A phenylalanine on a strand of the target, flanked by a proline and a second phenylalanine, gives this binding site its greasy, aromatic character. Charged residues lie close by, so a binder meets both oil and charge within a short distance. The target is a DUF1828 domain-containing protein from Companilactobacillus mishanensis, and the binder is a 76-residue minibinder. Structures and outcomes alike are computed, not measured: each change was judged by how a structure prediction model scored the interface with and without it.

Target sequence: MDEPEYLVFPFEIKDFGKIKMRLIRNKGMVTLSDEGKVQMYVKNNDISQSVISHFLEKYKVKQHGKELFVIVPENELKMAKDRLLQAILGILVN

Starting binder sequence: RKKIIIIPFSEKEARKFVEEFKKDPEKFKKNQEELYEKIKKENDEEVVENIYILFMILDAFYEQLIKGEAEIIVVQ

Here is the predicted structure of the unmutated complex.
């Protein structure tokens, strides 16, 4: 069984940890996912869901359950990484 | 409680820029794009990406950093 592939960013936020994105490749598309970590932090810190919705809309990030993710063609991976990171950072500020 | 961002010291430029930001955040913000362009010319792509991410962090937490509601700790 193959191990999960992750993008790990070179910093840590106390009480959240490192920002890691699960990377899934399928038929020329890539999915980047926070695996629900941001929503867990949001609930533990009483951050308003309206804050989350704002940044998801701003950076075109999708949500399914607690999971925040983007799906793009593989050649757009760098832009998708930046979009998801910006959304996560914006939420974590609050 | 104060938000703490921990940046491992793996790049000399990262520590330098965090210190420059702390001295004069407004001036740093105004010069940030010019600084990034200089970094792109003078460094490996890996270093450039790390500095880009650092600048995204500084921009995202700008208001909290200048208010003292967040702090960046550059480790070792």
């Amino acid at each position: 069984m193959d191990e999960p592939e992750y993008l790990v960013f070179p910093f840590e936020i106390k009480d959240f940890g490192k920002i890691k994105m699960r990377l899934i490749r399928n038929k020329g598309m890539v999915t980047l996912s926070d695996e629900g970590k941001v929503q867990m932090y949001v609930k533990n810190n009483d951050i308003s869901q309206s804050v989350i919705s704002h940044f998801l809309e701003k950076y075109k990030v999708k949500q399914h359950g607690k999971e925040l993710f983007v799906i793009v063609p593989e050649n757009e991976l760098k832009m998708a990484k930046d979009r998801l990171l910006q959304a996560i950072l914006g939420i974590l500020v609050n | 409680r104060k938000k703490i961002i921990i940046i491992p010291f793996s790049e000399k430029e990262a520590r330098k820029f965090v210190e420059e930001f702390k001295k004069d955040p407004e001036k740093f913000k105004k010069n940030q794009e010019e600084l990034y362009e200089k970094i792109k010319k003078e460094n490996d792509e890996e270093v450039v990406e790390n500095i880009y991410i650092l600048f995204m962090i500084l921009d995202a937490f700008y208001e909290q950093l200048i208010k003292g509601e967040a702090e960046i700790i550059v480790v070792q």

The central phenylalanine is the target's Phe11, with Phe9 and Pro10 beside it. In the starting model, the binder's first strand ran along target residues 10 to 14, where the backbones of Ile4 and Ile6 hydrogen-bonded with Lys14 and Glu12. The binder's third helix supplied the rest. Its Ile53 and Ile57 covered Phe11, Phe61 reached the target's Ile13, Leu92 and Val93, and Glu49 formed a salt bridge with Lys81.

## Design 1: position 6

The change was asparagine in place of Ile6, on the binder's first strand. Ile6 met the target through its backbone, which hydrogen-bonded with Glu12. Predicted binding was unchanged, and the starting design remained the running best. Asn6 kept the same backbone hydrogen bond, and the neighboring Ile5 gained contact with the target's Ile13. A likely reason is that the contact belonged to the backbone, so a polar side chain cost little.

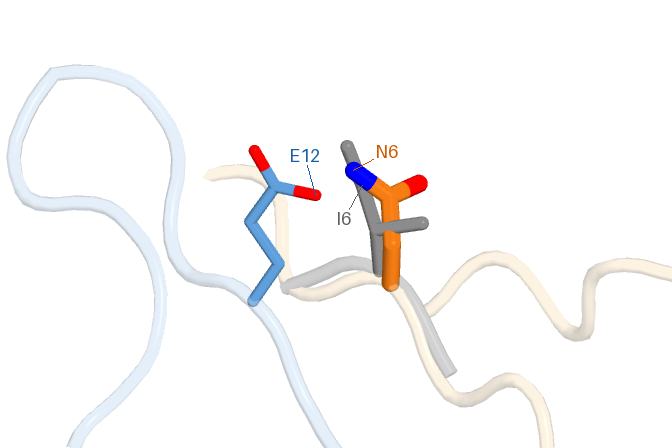
Close-up of asparagine (orange) in place of Ile6 (gray), with the target's Glu12 in blue. Dashes in these pictures mark polar contacts in a single prediction; the description keeps to bonds found in a majority of the models.

## Design 2: positions 8 and 10

Two changes came together: aspartate in place of Pro8, at the end of the first strand, and glutamate in place of Ser10, in the loop that follows. Pro8 lay against the target's Pro10 and Phe11, while Ser10 had no steady contact. Predicted binding was improved, and this design became the running best. Asp8 formed a salt bridge with the target's Lys18 and a backbone hydrogen bond with Pro10; Glu10 still touched nothing steadily. The opposite charges of Asp8 and Lys18 probably helped, though the two changes were not separated.

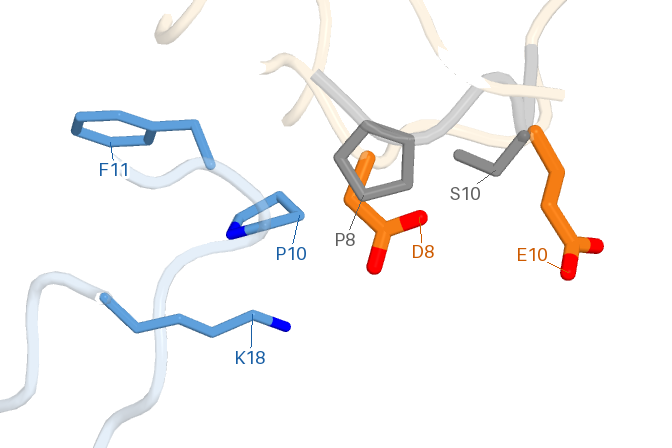
Close-up of aspartate in place of Pro8 and glutamate in place of Ser10, with the target's Pro10, Phe11 and Lys18.

## Design 3: positions 4, 8 and 53

This design put tryptophan in place of Ile4, methionine in place of Asp8 and methionine in place of Ile53. Ile4 held Lys14 through its backbone, Asp8 held Lys18 and Pro10, and Ile53 sat against Phe9 and Phe11 from the helix. The combination was disfavored by the calculation, and the running best stood. Trp4 moved to Ile13, Leu92 and Val93, Met8 touched Phe11, and Met53 added Leu85 to its contacts. Losing the charge pair with Lys18 may have contributed, but three changes together leave the cause open.

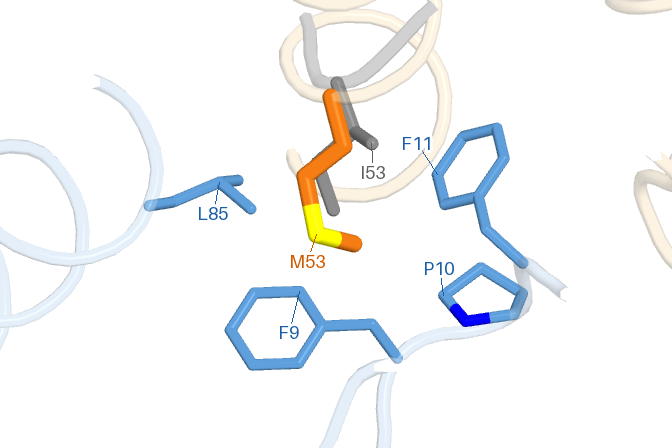
Close-up of methionine in place of Ile53, with the target's Phe9, Pro10, Phe11 and Leu85.

## Design 4: positions 4 and 50

Here lysine stood in place of Ile4 and aspartate in place of Asn50. Ile4 contacted the target's Lys14 through both backbone and side chain; Asn50, on the third helix, only grazed Pro10. Predicted affinity decreased, so the change was not carried forward. Both positions kept their earlier contacts, and the binder's Lys3 now hydrogen-bonded through its side chain to the backbone of Val93. One plausible cost is the positive charge of Lys4 lying beside the equally positive Lys14.

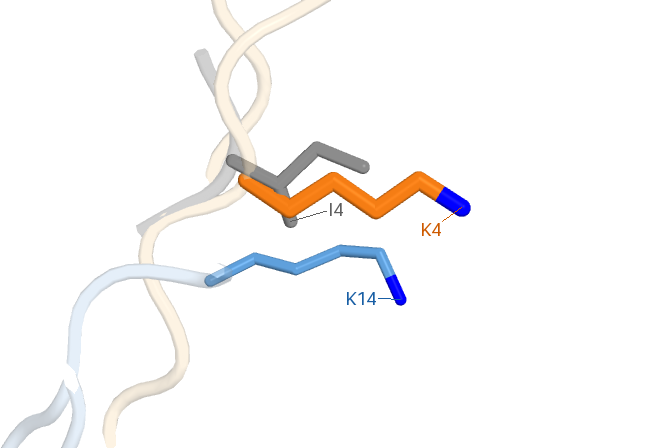
Close-up of lysine in place of Ile4, with the target's Lys14.

## Design 5: positions 4, 9 and 56

Three changes were combined: leucine in place of Ile4, valine in place of Phe9 and proline in place of Met56. Ile4 contacted Lys14, Phe9 rested on the target's Pro10 from the loop, and Met56 reached Leu85, Gln86 and Leu89 from the helix. Predicted binding was greatly reduced, and the running best was kept. Leu4 and Val9 preserved their contacts, but Pro56 retained only Leu85, and the salt bridge between Glu49 and Lys81 disappeared. Proline fits poorly inside a helix, which may explain much of the loss.

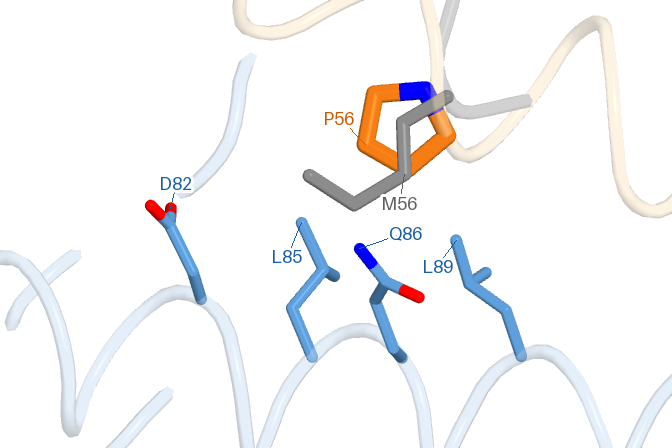
Close-up of proline in place of Met56, with the target's Asp82, Leu85, Gln86 and Leu89.

## Design 6: position 5

Phenylalanine in place of Ile5 was the only change. On the first strand, Ile5 made just light contact with the target's Phe11, Glu12 and Ile13. The change was disfavored by the calculation and was dropped. Phe5 settled against Ile13, while the binder's Phe61 gave up Ile13 and turned to Leu89. The larger ring may have displaced Phe61 from its place, gaining one contact at the expense of another.

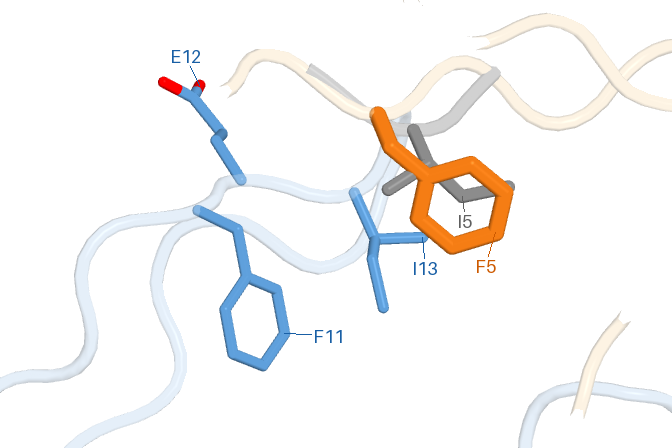
Close-up of phenylalanine in place of Ile5, with the target's Phe11, Glu12 and Ile13.

## Design 7: positions 8, 9 and 57

This design carried tyrosine in place of Asp8, arginine in place of Phe9 and proline in place of Ile57. Asp8 paired with Lys18 and held Pro10, Phe9 also lay on Pro10, and Ile57 covered Phe11 from the helix. Predicted affinity decreased sharply, leaving the running best in place. The model gave no trustworthy placement for this binder, so its new contacts cannot be read. Proline within the third helix is a likely contributor, though the other changes may share the blame.

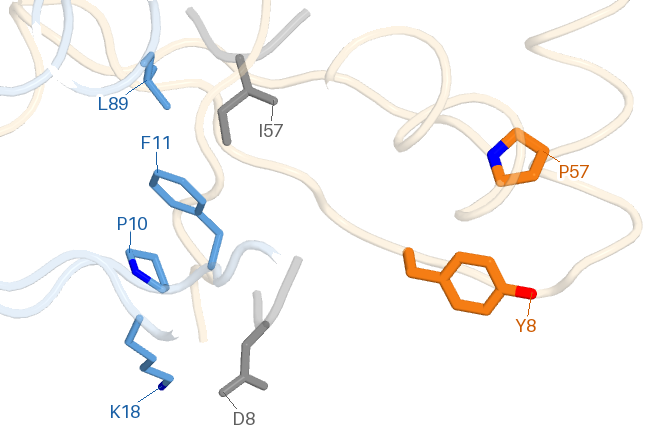
Close-up of tyrosine in place of Asp8 and proline in place of Ile57, laid onto the earlier design's pose, with the target's Pro10, Phe11, Lys18 and Leu89.

## Design 8: positions 6, 7 and 8

Three neighbors on the strand changed: leucine in place of Ile6, proline in place of Ile7 and glutamine in place of Asp8. Ile6 hydrogen-bonded with Glu12 through its backbone, Ile7 lightly touched Pro10 and Phe11, and Asp8 held Lys18. Predicted binding was reduced, and none of the three was kept. Leu6 lost the Glu12 bond, Pro7 rested on Pro10, and Gln8 had no lasting contact. Glutamine carries no charge to pair with Lys18, which may account for part of the drop.

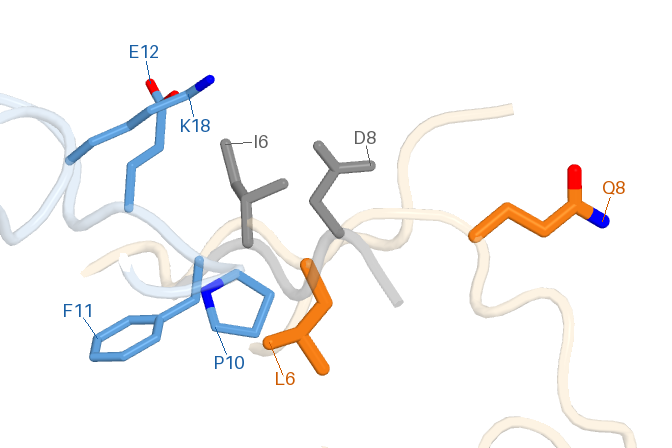
Close-up of leucine in place of Ile6 and glutamine in place of Asp8, with the target's Pro10, Phe11, Glu12 and Lys18.

## Design 9: position 57

Tryptophan in place of Ile57 was a lone change on the third helix. Ile57 sat directly against the target's Phe11. The calculation strongly disfavored it, and Ile57 was retained. Trp57 actually touched more of the target, reaching Phe11, Ile13, Ile19 and Leu89, but Tyr52 lost Asp82 and Gln64 lost Val93. Its bulk may have disturbed the helix's fit elsewhere.

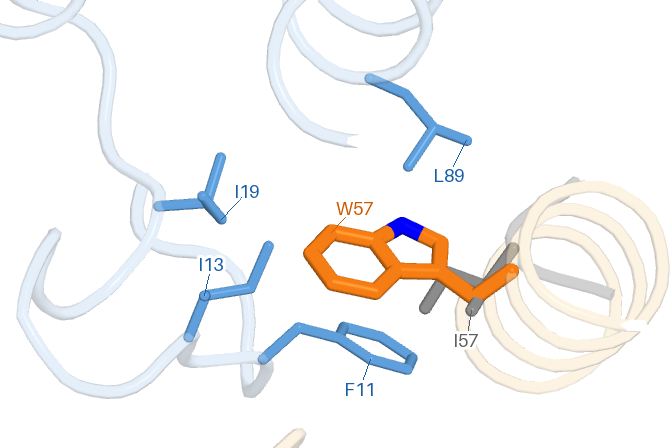
Close-up of tryptophan in place of Ile57, with the target's Phe11, Ile13, Ile19 and Leu89.

## Design 10: position 52

The single change was lysine in place of Tyr52, on the third helix. Tyr52 lay against the target's Asp82. Predicted binding was improved, and Lys52 was carried forward in a new running best. It formed a salt bridge with Asp82, despite sitting near the like-charged Lys78, and Met56 gained contact with Asp82. Opposite charges offer a simple explanation.

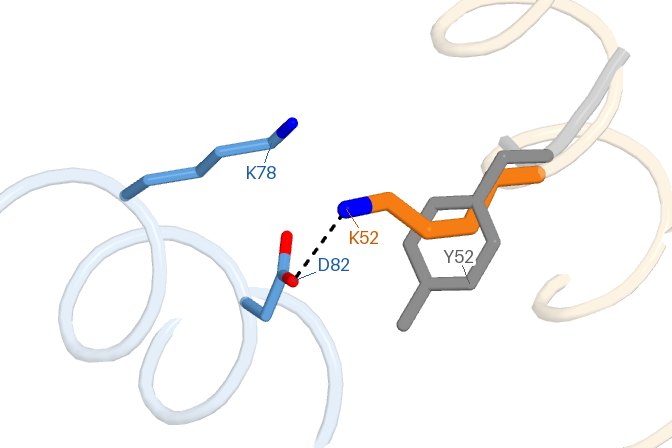
Close-up of lysine in place of Tyr52, with the target's Lys78 and Asp82.

## Design 11: positions 5 and 49

Alanine in place of Ile5 was joined by arginine in place of Glu49. Ile5 made light contact with the target's strand, while Glu49 formed a salt bridge with Lys81, although Asp82 was also near. Predicted affinity decreased sharply, and the running best stayed as it was. Ala5 touched only Glu12 and Ile13, faintly, and Arg49 merely brushed Lys81. Replacing a negative partner of Lys81 with a positive one probably hurt, but the share due to Ala5 is unknown.

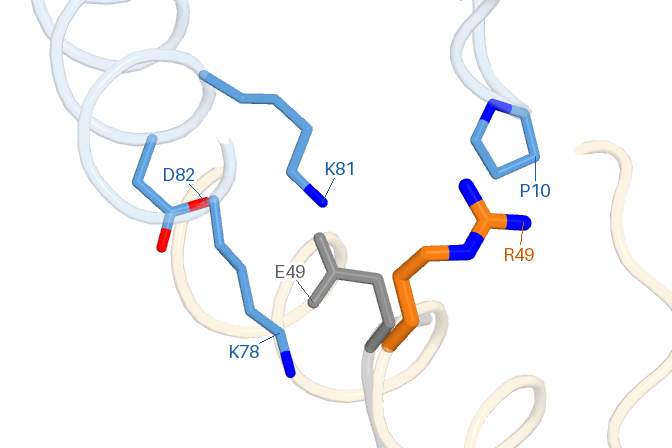
Close-up of arginine in place of Glu49, with the target's Pro10, Lys78, Lys81 and Asp82.

## Design 12: positions 3 and 53

The changes were alanine in place of Lys3 and leucine in place of Ile53. The Lys3 side chain hydrogen-bonded to Tyr41 and to the backbone of Leu92, and also lay on Val93; Ile53 contacted Phe9 and Phe11. Predicted binding was reduced, and neither change was adopted. Ala3 made no steady contact, whereas Leu53 kept both phenylalanines and added Pro10. Alanine's side chain cannot hydrogen-bond, a plausible source of the loss.

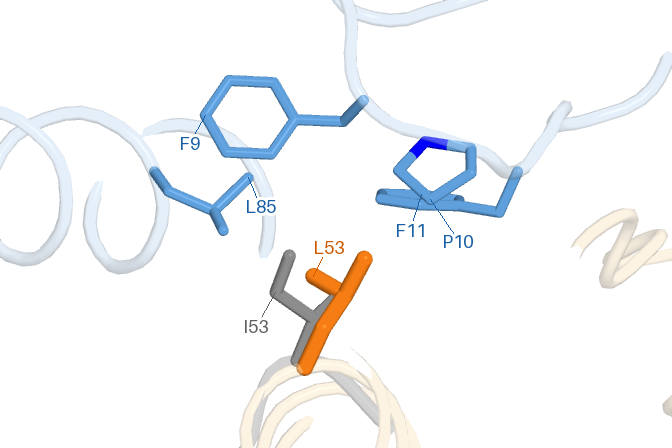
Close-up of leucine in place of Ile53, with the target's Phe9, Pro10, Phe11 and Leu85.

## Design 13: position 6

Valine in place of Ile6 was tried alone. Ile6 hydrogen-bonded with Glu12 through its backbone and rested against it. Predicted binding was unchanged, so the running best was not replaced. Val6 kept the backbone bond but not the side-chain packing, and Ile5 gained contact with Ile13. As with asparagine here, preserving the backbone bond may have been enough.

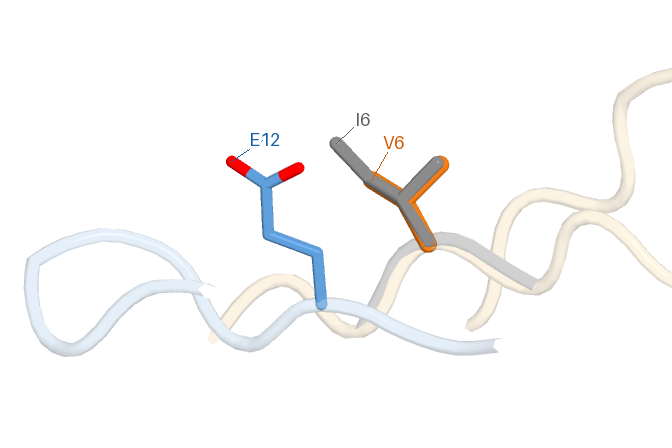
Close-up of valine in place of Ile6, with the target's Glu12.

## Design 14: positions 7, 9 and 64

This design combined lysine in place of Ile7, leucine in place of Phe9 and arginine in place of Gln64. Ile7 lightly touched Pro10 and Phe11, Phe9 lay on Pro10, and Gln64 sat against Val93 at the helix's far end. The trio was disfavored by the calculation and set aside. Lys7 gained a salt bridge with Glu12 and a backbone hydrogen bond with Pro10, Leu9 held Pro10, and Arg64 hydrogen-bonded to the backbone of Val93. These contacts do not explain the decline.

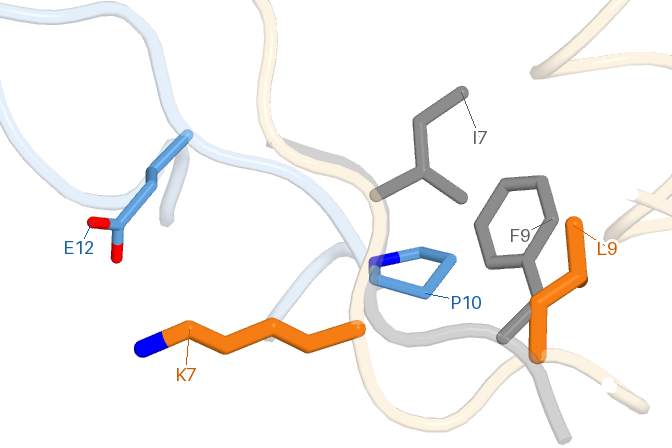
Close-up of lysine in place of Ile7 and leucine in place of Phe9, with the old binder laid onto the new pose and the target's Pro10 and Glu12 shown.

## Design 15: positions 7, 53 and 60

Tyrosine in place of Ile7 came with leucine in place of Ile53 and serine in place of Ala60. Ile7 grazed Pro10 and Phe11, Ile53 covered Phe9 and Phe11, and Ala60 lightly met Leu89 and Val93. Predicted binding was greatly reduced, and the running best held. Yet Tyr7 touched Pro10, Phe11, Glu12 and Lys18, Leu53 added Pro10, and Ser60 lay on Leu89. The contact pattern gives no clear reason for so large a loss.

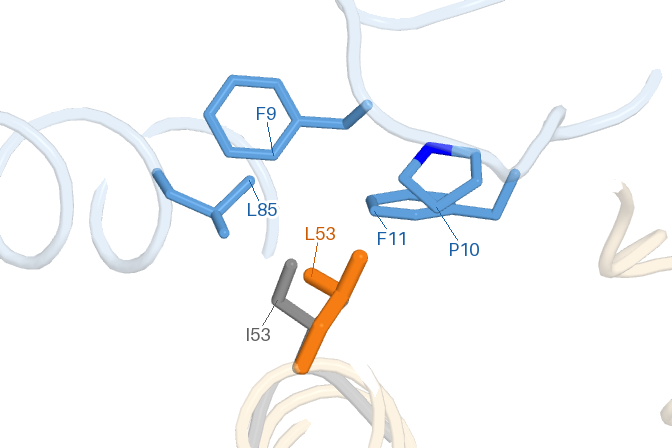
Close-up of leucine in place of Ile53, with the target's Phe9, Pro10, Phe11 and Leu85.

## Design 16: positions 8, 9 and 56

Methionine in place of Asp8, aspartate in place of Phe9 and isoleucine in place of Met56 were introduced together. Asp8 held Pro10 and Lys18, Phe9 rested on Pro10, and Met56 touched Asp82, Leu85 and Gln86. Predicted affinity increased, and all three changes entered the new running best. Met8 now covered Phe11, Asp9 took over the salt bridge with Lys18 and the backbone bond with Pro10, and Ile56 kept Asp82 and Leu85. Perhaps the gain came from greasy contact and charge pairing coexisting at neighboring positions, but the changes were not isolated.

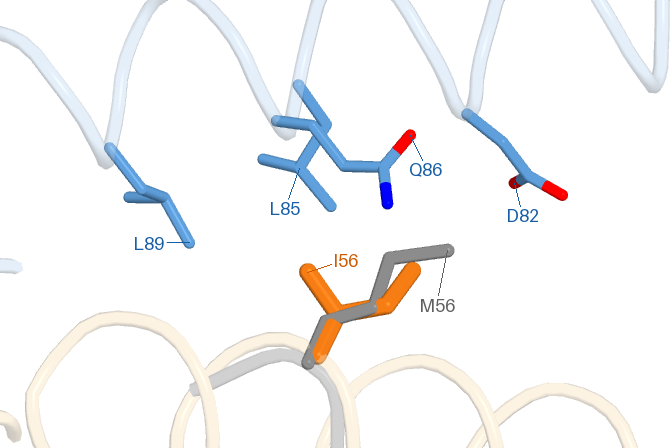
Close-up of isoleucine in place of Met56, with the target's Asp82, Leu85, Gln86 and Leu89.

## Design 17: position 5

Proline in place of Ile5 was the sole change. In the running best, Ile5 hydrogen-bonded with Lys14 through its backbone and lay against it. Predicted binding was greatly reduced, and Ile5 stayed. The model could not place this binder reliably, so no new contacts can be described. Proline lacks the backbone N–H available to other residues, which probably weakened the strand or its bonding.

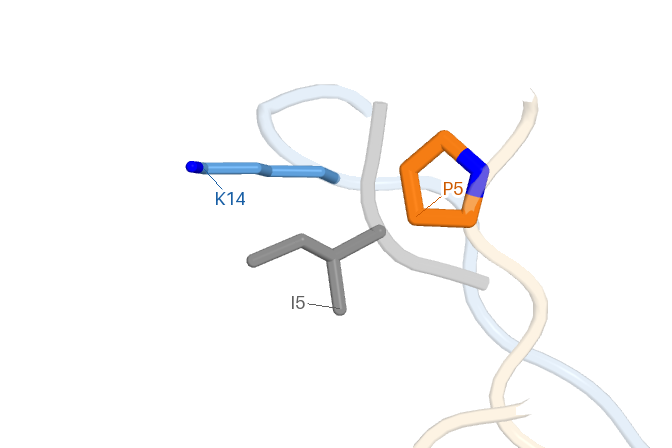
Close-up of proline in place of Ile5, with the target's Lys14.

## The overall best

The best design was the one carrying Met8, Asp9, Glu10, Lys52 and Ile56, and its predicted binding was far better than the starting design's.

Final binder sequence: RKKIIIIMDEEKEARKFVEEFKKDPEKFKKNQEELYEKIKKENDEEVVENIKILFIILDAFYEQLIKGEAEIIVVQ

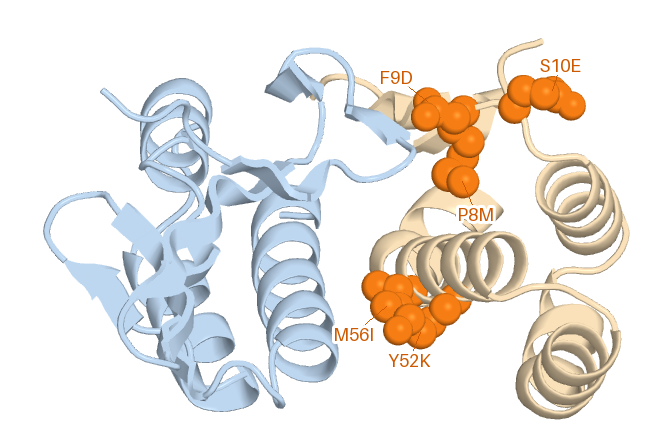
The whole final complex, with the target pale blue, the binder pale orange and the side chains that differ from the start as orange spheres.

## What this target wants from a binder

The predictions favor a strand that keeps its backbone bonds to Glu12 and Lys14. Isoleucine served best at position 5, where phenylalanine and proline each failed alone. Position 6 tolerated asparagine and valine. Isoleucine also remained at 4 and 7, though every alternative there arrived with other changes.

Near Lys18, the predictions favor a negative side chain, at position 8 or 9. The best design put aspartate at 9 and left methionine at 8 to cover Phe11, an arrangement supported only as a set.

On the helix, lysine at 52 has the clearest support, as a partner for Asp82. Glutamate at 49 suits Lys81, while arginine there appeared only in a losing pair. Isoleucine at 53 and 57 covers Phe11; tryptophan at 57 was strongly disfavored on its own, despite its extra contacts. Isoleucine at 56 belonged to a favorable set.

What to avoid, on these predictions, is proline within the strand or helix, bulk at 57, and positive charge facing Lys81. More contacts did not reliably mean stronger predicted binding.